User: How can a binder cover a largely helical surface where greasy side chains lie among charged and polar ones? The target is a bacterial GlcNAc-PI de-N-acetylase, and the binder is a 68-residue minibinder.

Target: MKCYMSVDYMSKKKHNLLVVSHPDDETIFFGGLLLSENKRNWSVVCVTDANADKQGAKRLSEFHQATKKLGVKNLYFFHLPDLYEERLDINKIQQKLAQIPKPEEVYTHGPLGEYGHPHHQDVSFAVHQYFQQNSNKKTPVYSVAYNCMAEKVVKLTPAQYKKKVVILSQIYFSETERFMNFIPATAIECFTKLKFKEVAALYSYLTSDDNTDKNQRHLGVLEKYKWFMPYLDSFKIRLKNRLF

Starting binder: QRYGLTPEQRREAFDMLERLGGILLYAPPESRREAAERVLQEYLREADSENLSEMFRRAFSKVQRLFF

Computed backbone of the complex, before any changes:
């Protein structure tokens, strides 16, 4: 019997995937990407419940509003606990990722967590590990790269940059002061693919208190990213060697 | 970080942030630093609170560290 519609129907919905930790990350680091590629079918994941300050429902509502203005068609909420200074459950993130249709491309946080945020580090590792292991054909994974490692550069138009600023200042109003001084630095959005061996080495270093020869080998990988690490005022990273 | 800005001060802050981003996007590379420094001094001169001045300096510092 020929099942005329089943195979074609299940395989036709192409999309790109963005995986972020908290409401506002999608606009701060990826707003220009989403606006510039507005003809693509975008799916965006918020991994945490955003409830660290007991305002999670409000922040997730703001995420809905912001992603709508950015032209995002599909939203996923993983509701992992947003607990200050507690690591996210990598396995739980990956169990949730398994429920999302295979994307053409994936975008996520940098492995160092932009300004050192441990949840950004956890999400970055979980995403990179998942798409390394669970694909017959590797799905490209892009991380935030600032202007030092870019394989893909999104230079925002004046209108796009203004729209990013408006979303951050009007929708995310309650959080604006926390990150507003960072906004001009995101006027150029840069992304790069990374080798999973390097991502894993960085995450091992970030989650270990051990100062061994193994951790010294990871320092070479850290040097690739050092220019934006030492210059981010809010950078919070546990480094055994104190490179900075 | 929270600066304690009034709604009017916040609007002035976003004006500065928009101009600073415009310099990064569209000023010639060899003049970006000088243009950004002029913008900083312009807004510092007119600032009516230390909290607003601190926000301006920190925004400039981020740009300087990443692009200059």
């Amino acid at each position: 019997m020929k099942c005329y519609m089943s195979v074609d129907y299940m395989s036709k919905k192409k999309h790109n995937l963005l995986v972020v930790s908290h409401p506002d990350d999608e606009t701060i680091f990826f707003g220009g990407l989403l606006l510039s590629e507005n003809k693509r079918n975008w799916s965006v994941v918020c991994v945490t419940d955003a409830n660290a300050d007991k305002q999670g429902a409000k922040r997730l509502s703001e995420f809905h509003q912001a992603t709508k203005k950015l032209g995002v068609k599909n939203l996923y909420f993983f509701h992992l606990p947003d607990l200050y200074e507690e690591r996210l459950d990598i396995n739980k993130i990956q169990q949730k990722l398994a429920q999302i249709p295979k994307p053409e491309e994936v975008y996520t946080h940098g492995p160092l967590g932009e300004y050192g945020h441990p949840h950004h580090q956890d999400v970055s590792f979980a995403v990179h590990q998942y798409f390394q292991q669970n694909s017959n054909k590797k799905t490209p994974v892009y991380s935030v790269a600032y202007n030092c490692m870019a394989e893909k550069v999104v230079k925002l138009t004046p209108a796009q940059y203004k729209k990013k600023v408006v979303i951050l200042s009007q929708i995310y109003f309650s959080e604006t002061e926390r990150f507003m001084n960072f906004i001009p630095a995101t006027a150029i959005e840069c992304f790069t693919k990374l080798k999973f061996k390097e991502v894993a080495a960085l995450y091992s270093y970030l989650t270990s208190d051990d100062n061994t020869d193994k951790n010294q080998r990871h320092l070479g990988v850290l040097e690739k990213y050092k220019w934006f690490m030492p210059y981010l005022d809010s950078f919070k990273i546990r480094l055994k060697n104190r490179l900075f | 970080q929270r600066y304690g800005l009034t709604p009017e001060q916040r609007r002035e802050a976003f004006d500065m942030l928009e101009r600073l981003g415009g310099i990064l996007l569209y000023a010639p590379p060899e003049s970006r630093r000088e243009a950004a420094e002029r913008v900083l001094q312009e807004y510092l001169r007119e600032a009516d609170s230390e909290n607003l001045s601190e926000m301006f300096r920190r925004a400039f510092s981020k740009v300087q560290r990443l692009f200059f």

Expert: It has to bury nonpolar surface without stranding polar groups away from water. All structures and outcomes here are computed, not measured.

User: What does replacing Ser61 with His do in binder helix 3?

Expert: Ser61 has no lasting target contact, and predicted binding is essentially unchanged. Histidine finds no partner either, so the starting design remains the incumbent, the best so far.

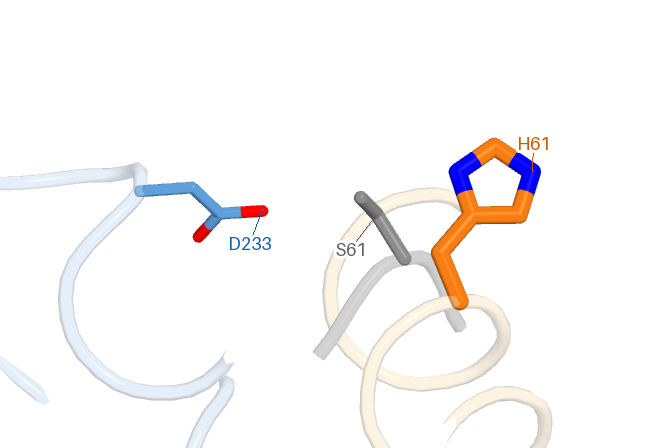
Ser61 to His near target Asp233, with the old side chain gray, the new orange and target residues blue. The close-ups each come from a single predicted structure, whose polar contacts are dashed; the text goes by what most predictions agree on, which may be fewer bonds.

User: And Gly21 to Trp, in helix 1?

Expert: Gly21 grazes target Tyr161, Pro184 and Ala187. Predicted binding is greatly reduced. No reliable bound arrangement emerges, probably because the indole cannot fit.

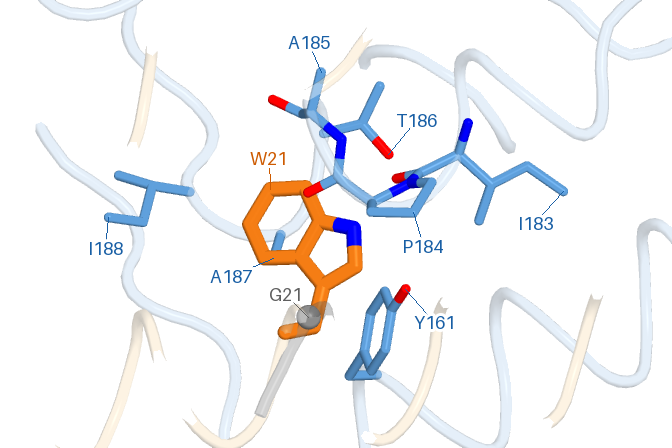
Gly21 to Trp, overlaid on the earlier pose near target Tyr161, Pro184 and Ala187.

User: What about Leu17 to Gln, in the same helix?

Expert: Leu17 rests against target Met180 and Pro184, and its backbone hydrogen-bonds to target Tyr161. The replacement is predicted to impair binding. The binder's placement becomes uncertain; an amide presumably suits this greasy patch poorly.

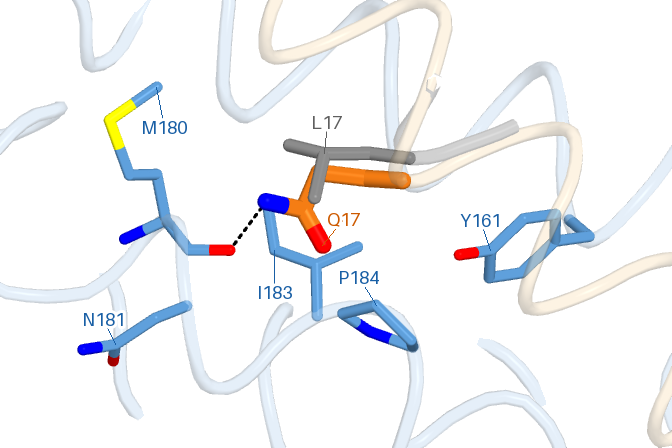
Leu17 to Gln, with target Tyr161, Met180 and Pro184.

User: And Val63 to Glu, in helix 3?

Expert: Val63 touches target Pro184. Predicted binding is sharply reduced, with no dependable pose. Burying a charge against proline is the likely cost.

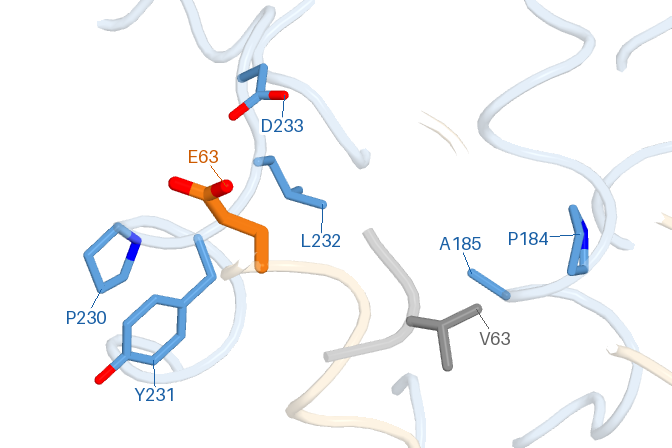
Val63 to Glu, overlaid on the earlier pose near target Pro184 and Ala185.

User: How do Leu17 to Val and Gly22 to Gln fare together?

Expert: Leu17 lies on target Met180 and Pro184, while Gly22, also in helix 1, has no stable partner. Predicted binding is improved, and this becomes the incumbent. Val17 keeps the backbone bond and meets target Ile183 and Pro184. Gln22 lies against target Pro158 and hydrogen-bonds to its backbone, and binder Ala13 reaches target Met180. Either replacement could be responsible.

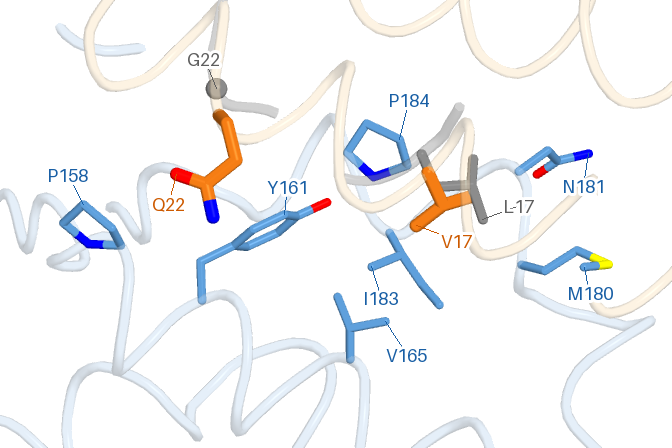
Leu17 to Val and Gly22 to Gln, with target Pro158, Ile183 and Pro184.

User: What about Gln1 to Glu with Val17 to Thr?

Expert: Gln1, in the opening loop, pairs backbone to backbone with target Arg178; Val17 touches target Ile183 and Pro184. The pair is predicted to impair binding. Glu1 only brushes target Glu177, while Thr17 keeps valine's contacts. The lost backbone bond or a buried hydroxyl may be at fault, but this trial cannot separate them.

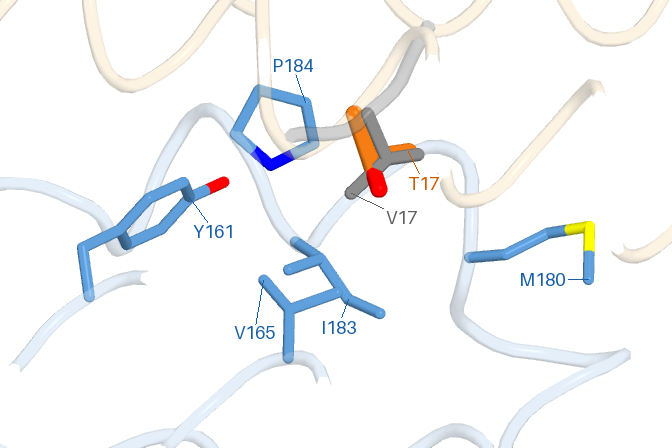
Val17 to Thr, with target Tyr161, Ile183 and Pro184.

User: And Gly4 to Tyr with Arg65 to Met?

Expert: The loop backbone at Gly4 hydrogen-bonds to target Glu177, and Arg65 in helix 3 leans on target Pro230. Predicted binding is about the same, so neither is kept. Both contacts survive, suggesting that neither needs the original residue.

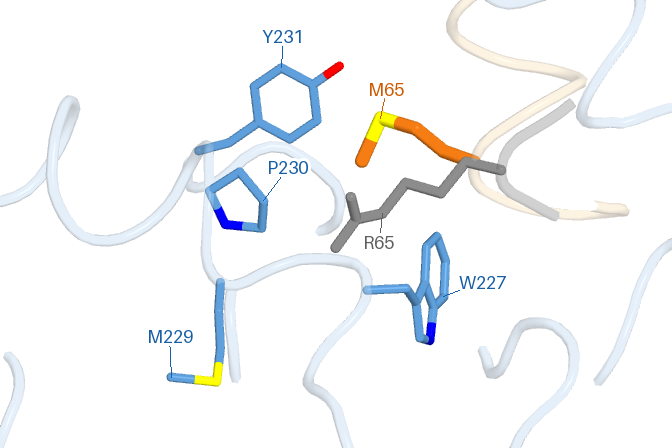
Arg65 to Met, with target Pro230 and Tyr231.

User: What does Leu66 to Val do?

Expert: Leu66, near the end of helix 3, touches target Tyr146. Predicted binding holds level, and the incumbent stays. Valine meets target Tyr146 and Ala185, so a smaller nonpolar group apparently suffices.

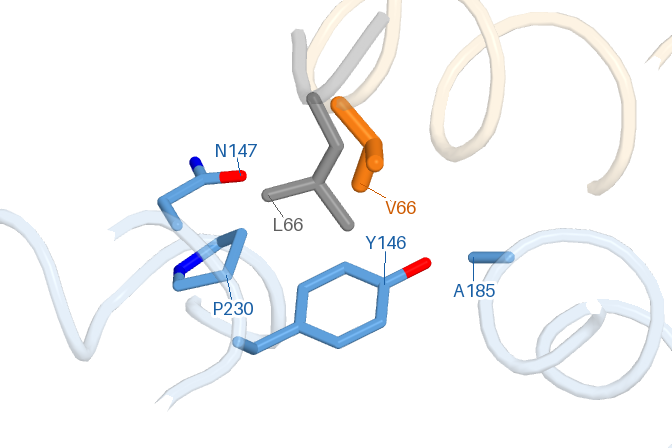
Leu66 to Val, with target Tyr146 and Ala185.

User: And Tyr3 to Gln, in the loop?

Expert: Tyr3 lies against target Glu177, bonds to it through the binder backbone, and hydrogen-bonds to target Asn181. Predicted binding is reduced. Glutamine merely skims Glu177, so the ring's bulk and reach probably help seat the loop.

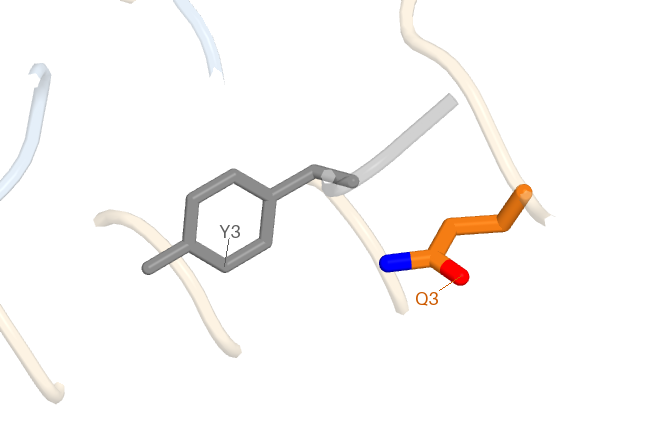
Tyr3 to Gln, with the old binder overlaid on the new pose.

User: How about Glu18 to Asp?

Expert: Glu18, in helix 1, lies along target Lys162. Shortening it is predicted to impair binding. Aspartate forms a salt bridge with that lysine, while binder Leu66 loses target Tyr146. The contacts do not clearly explain the result.

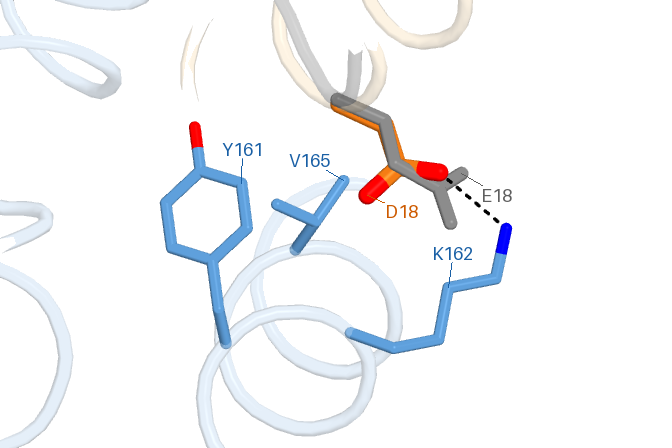
Glu18 to Asp, with target Tyr161, Lys162 and Val165.

User: And Leu5 to Phe?

Expert: Leu5, in the loop, covers target Glu177 and Met180, with its backbone bonded to the glutamate. The replacement is predicted to improve binding and joins the incumbent. Phenylalanine keeps those contacts, perhaps covering the methionine more fully. Binder Arg2 and Arg10 gain hydrogen bonds to the target backbone at Ser174 and Ser169 respectively, although Arg10 loses its salt bridge to target Glu177.

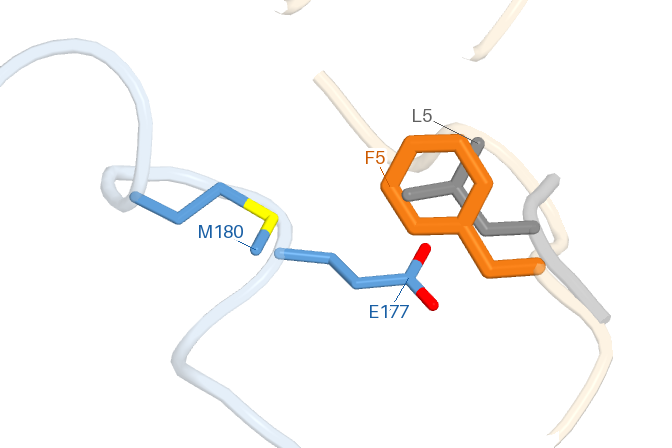
Leu5 to Phe, with target Glu177 and Met180.

User: What about Leu25 to Tyr, in helix 1?

Expert: Leu25 touches target Lys155, Leu156, Tyr161 and Ala187, and its backbone hydrogen-bonds to the lysine. Predicted binding is greatly improved, giving a new incumbent. Tyrosine keeps that bond and lies across target Lys155, Thr157 and Pro158, while binder Leu24 reaches target Ile188. A flat ring with a polar tip plausibly suits this mixed surface.

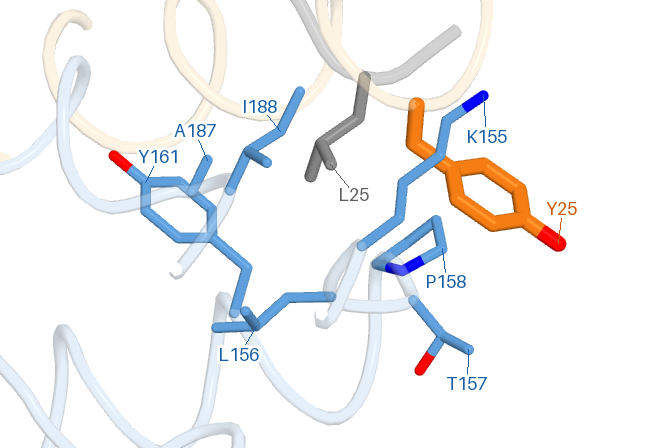
Leu25 to Tyr, with target Lys155, Thr157 and Pro158.

User: And Arg32 to Ile, in helix 2?

Expert: Arg32 sits near another positive charge, target Lys155. Predicted binding is greatly reduced. Isoleucine makes no lasting contact, binder Tyr3 loses its bond to target Asn181, and binder Phe14 leaves target Thr176. Removing repulsion would ordinarily help, so the local contacts do not explain this; arginine may support the binder's own fold.

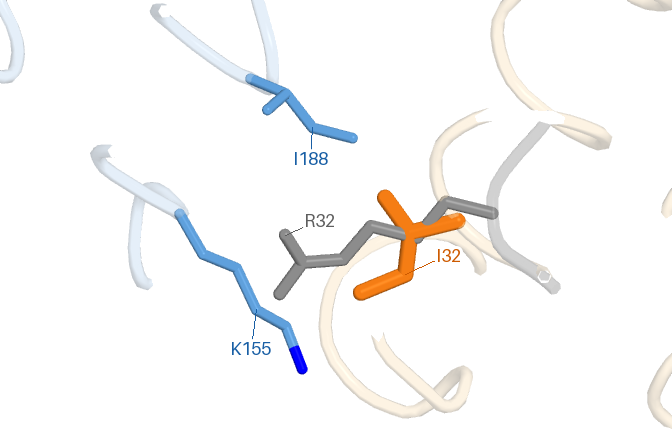
Arg32 to Ile near target Lys155 and Ile188, with the old binder overlaid on the new pose.

User: How do Arg10 to Asn and Ala13 to Val fare together?

Expert: Both are in helix 1. Arg10 rests on target Phe173 and hydrogen-bonds to the target backbone there and at Ser169; Ala13 touches target Met180. The pair is predicted to impair binding severely, leaving no trustworthy pose. Lost reach, crowding at the methionine, or both could account for it.

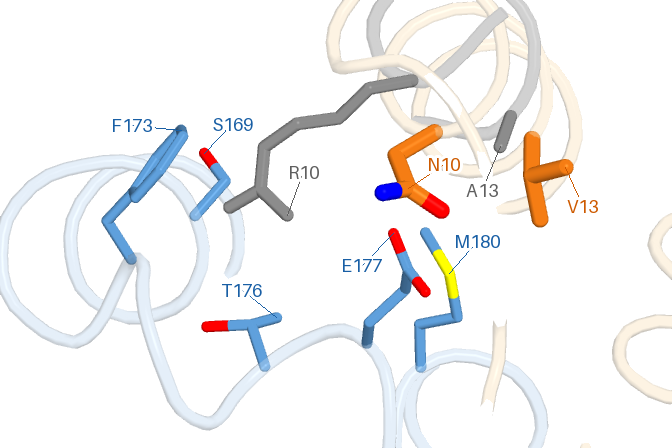
Arg10 to Asn and Ala13 to Val, overlaid on the earlier pose near target Ser169, Phe173 and Met180.

User: And Phe5 to Tyr?

Expert: Phe5 covers target Glu177 and Met180 from the loop. Predicted binding is sharply reduced, and the binder cannot be placed reliably. Since leucine and phenylalanine both fit, the added hydroxyl probably lacks room or a partner.

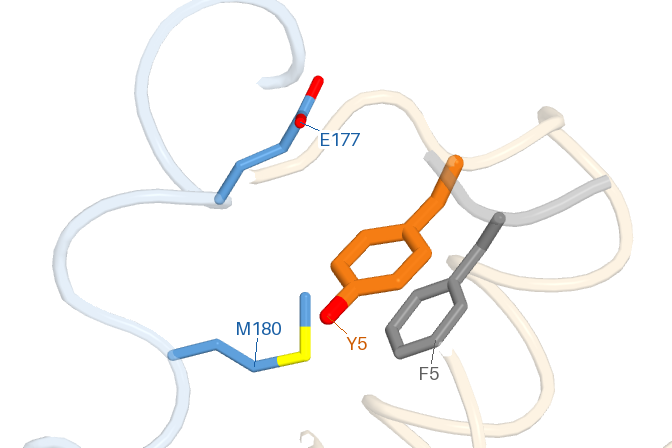
Phe5 to Tyr, with target Glu177 and Met180.

User: Which design comes out best?

Expert: The incumbent carrying Leu5 to Phe, Leu17 to Val, Gly22 to Gln and Leu25 to Tyr. Its predicted binding is greatly improved over the start, and its interface is modelled with confidence.

Final binder: QRYGFTPEQRREAFDMVERLGQILYYAPPESRREAAERVLQEYLREADSENLSEMFRRAFSKVQRLFF

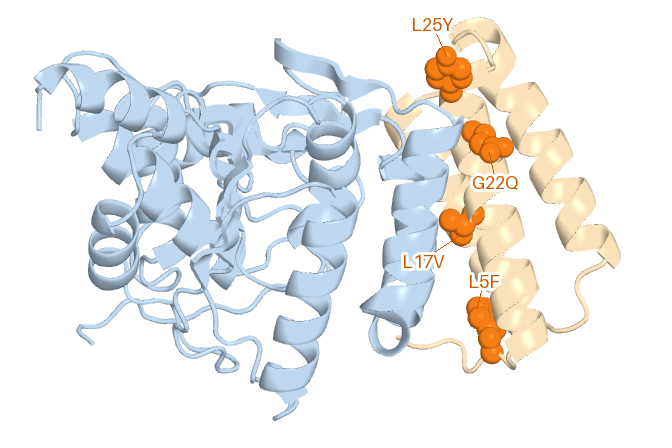
The final complex, with the target pale blue, the binder pale orange and the replaced side chains as orange spheres.

User: What does this target want from a binder?

Expert: The predictions favor nonpolar cover over target Met180, Ile183 and Pro184, supplied by binder Phe5, Val17 and Val63, with the unvaried Phe14, Leu20 and Met55 alongside. Around that core, they favor tyrosine at binder positions 3 and 25, glutamate over aspartate at 18, and keeping Arg32. Binder Arg10 and Gln22 offer long polar side chains to the target backbone, though neither is tested alone. Positions 4, 61, 65 and 66 appear more tolerant. The predictions disfavor bulk at binder position 21, a ring hydroxyl at 5, polarity at 17 and negative charge at 63.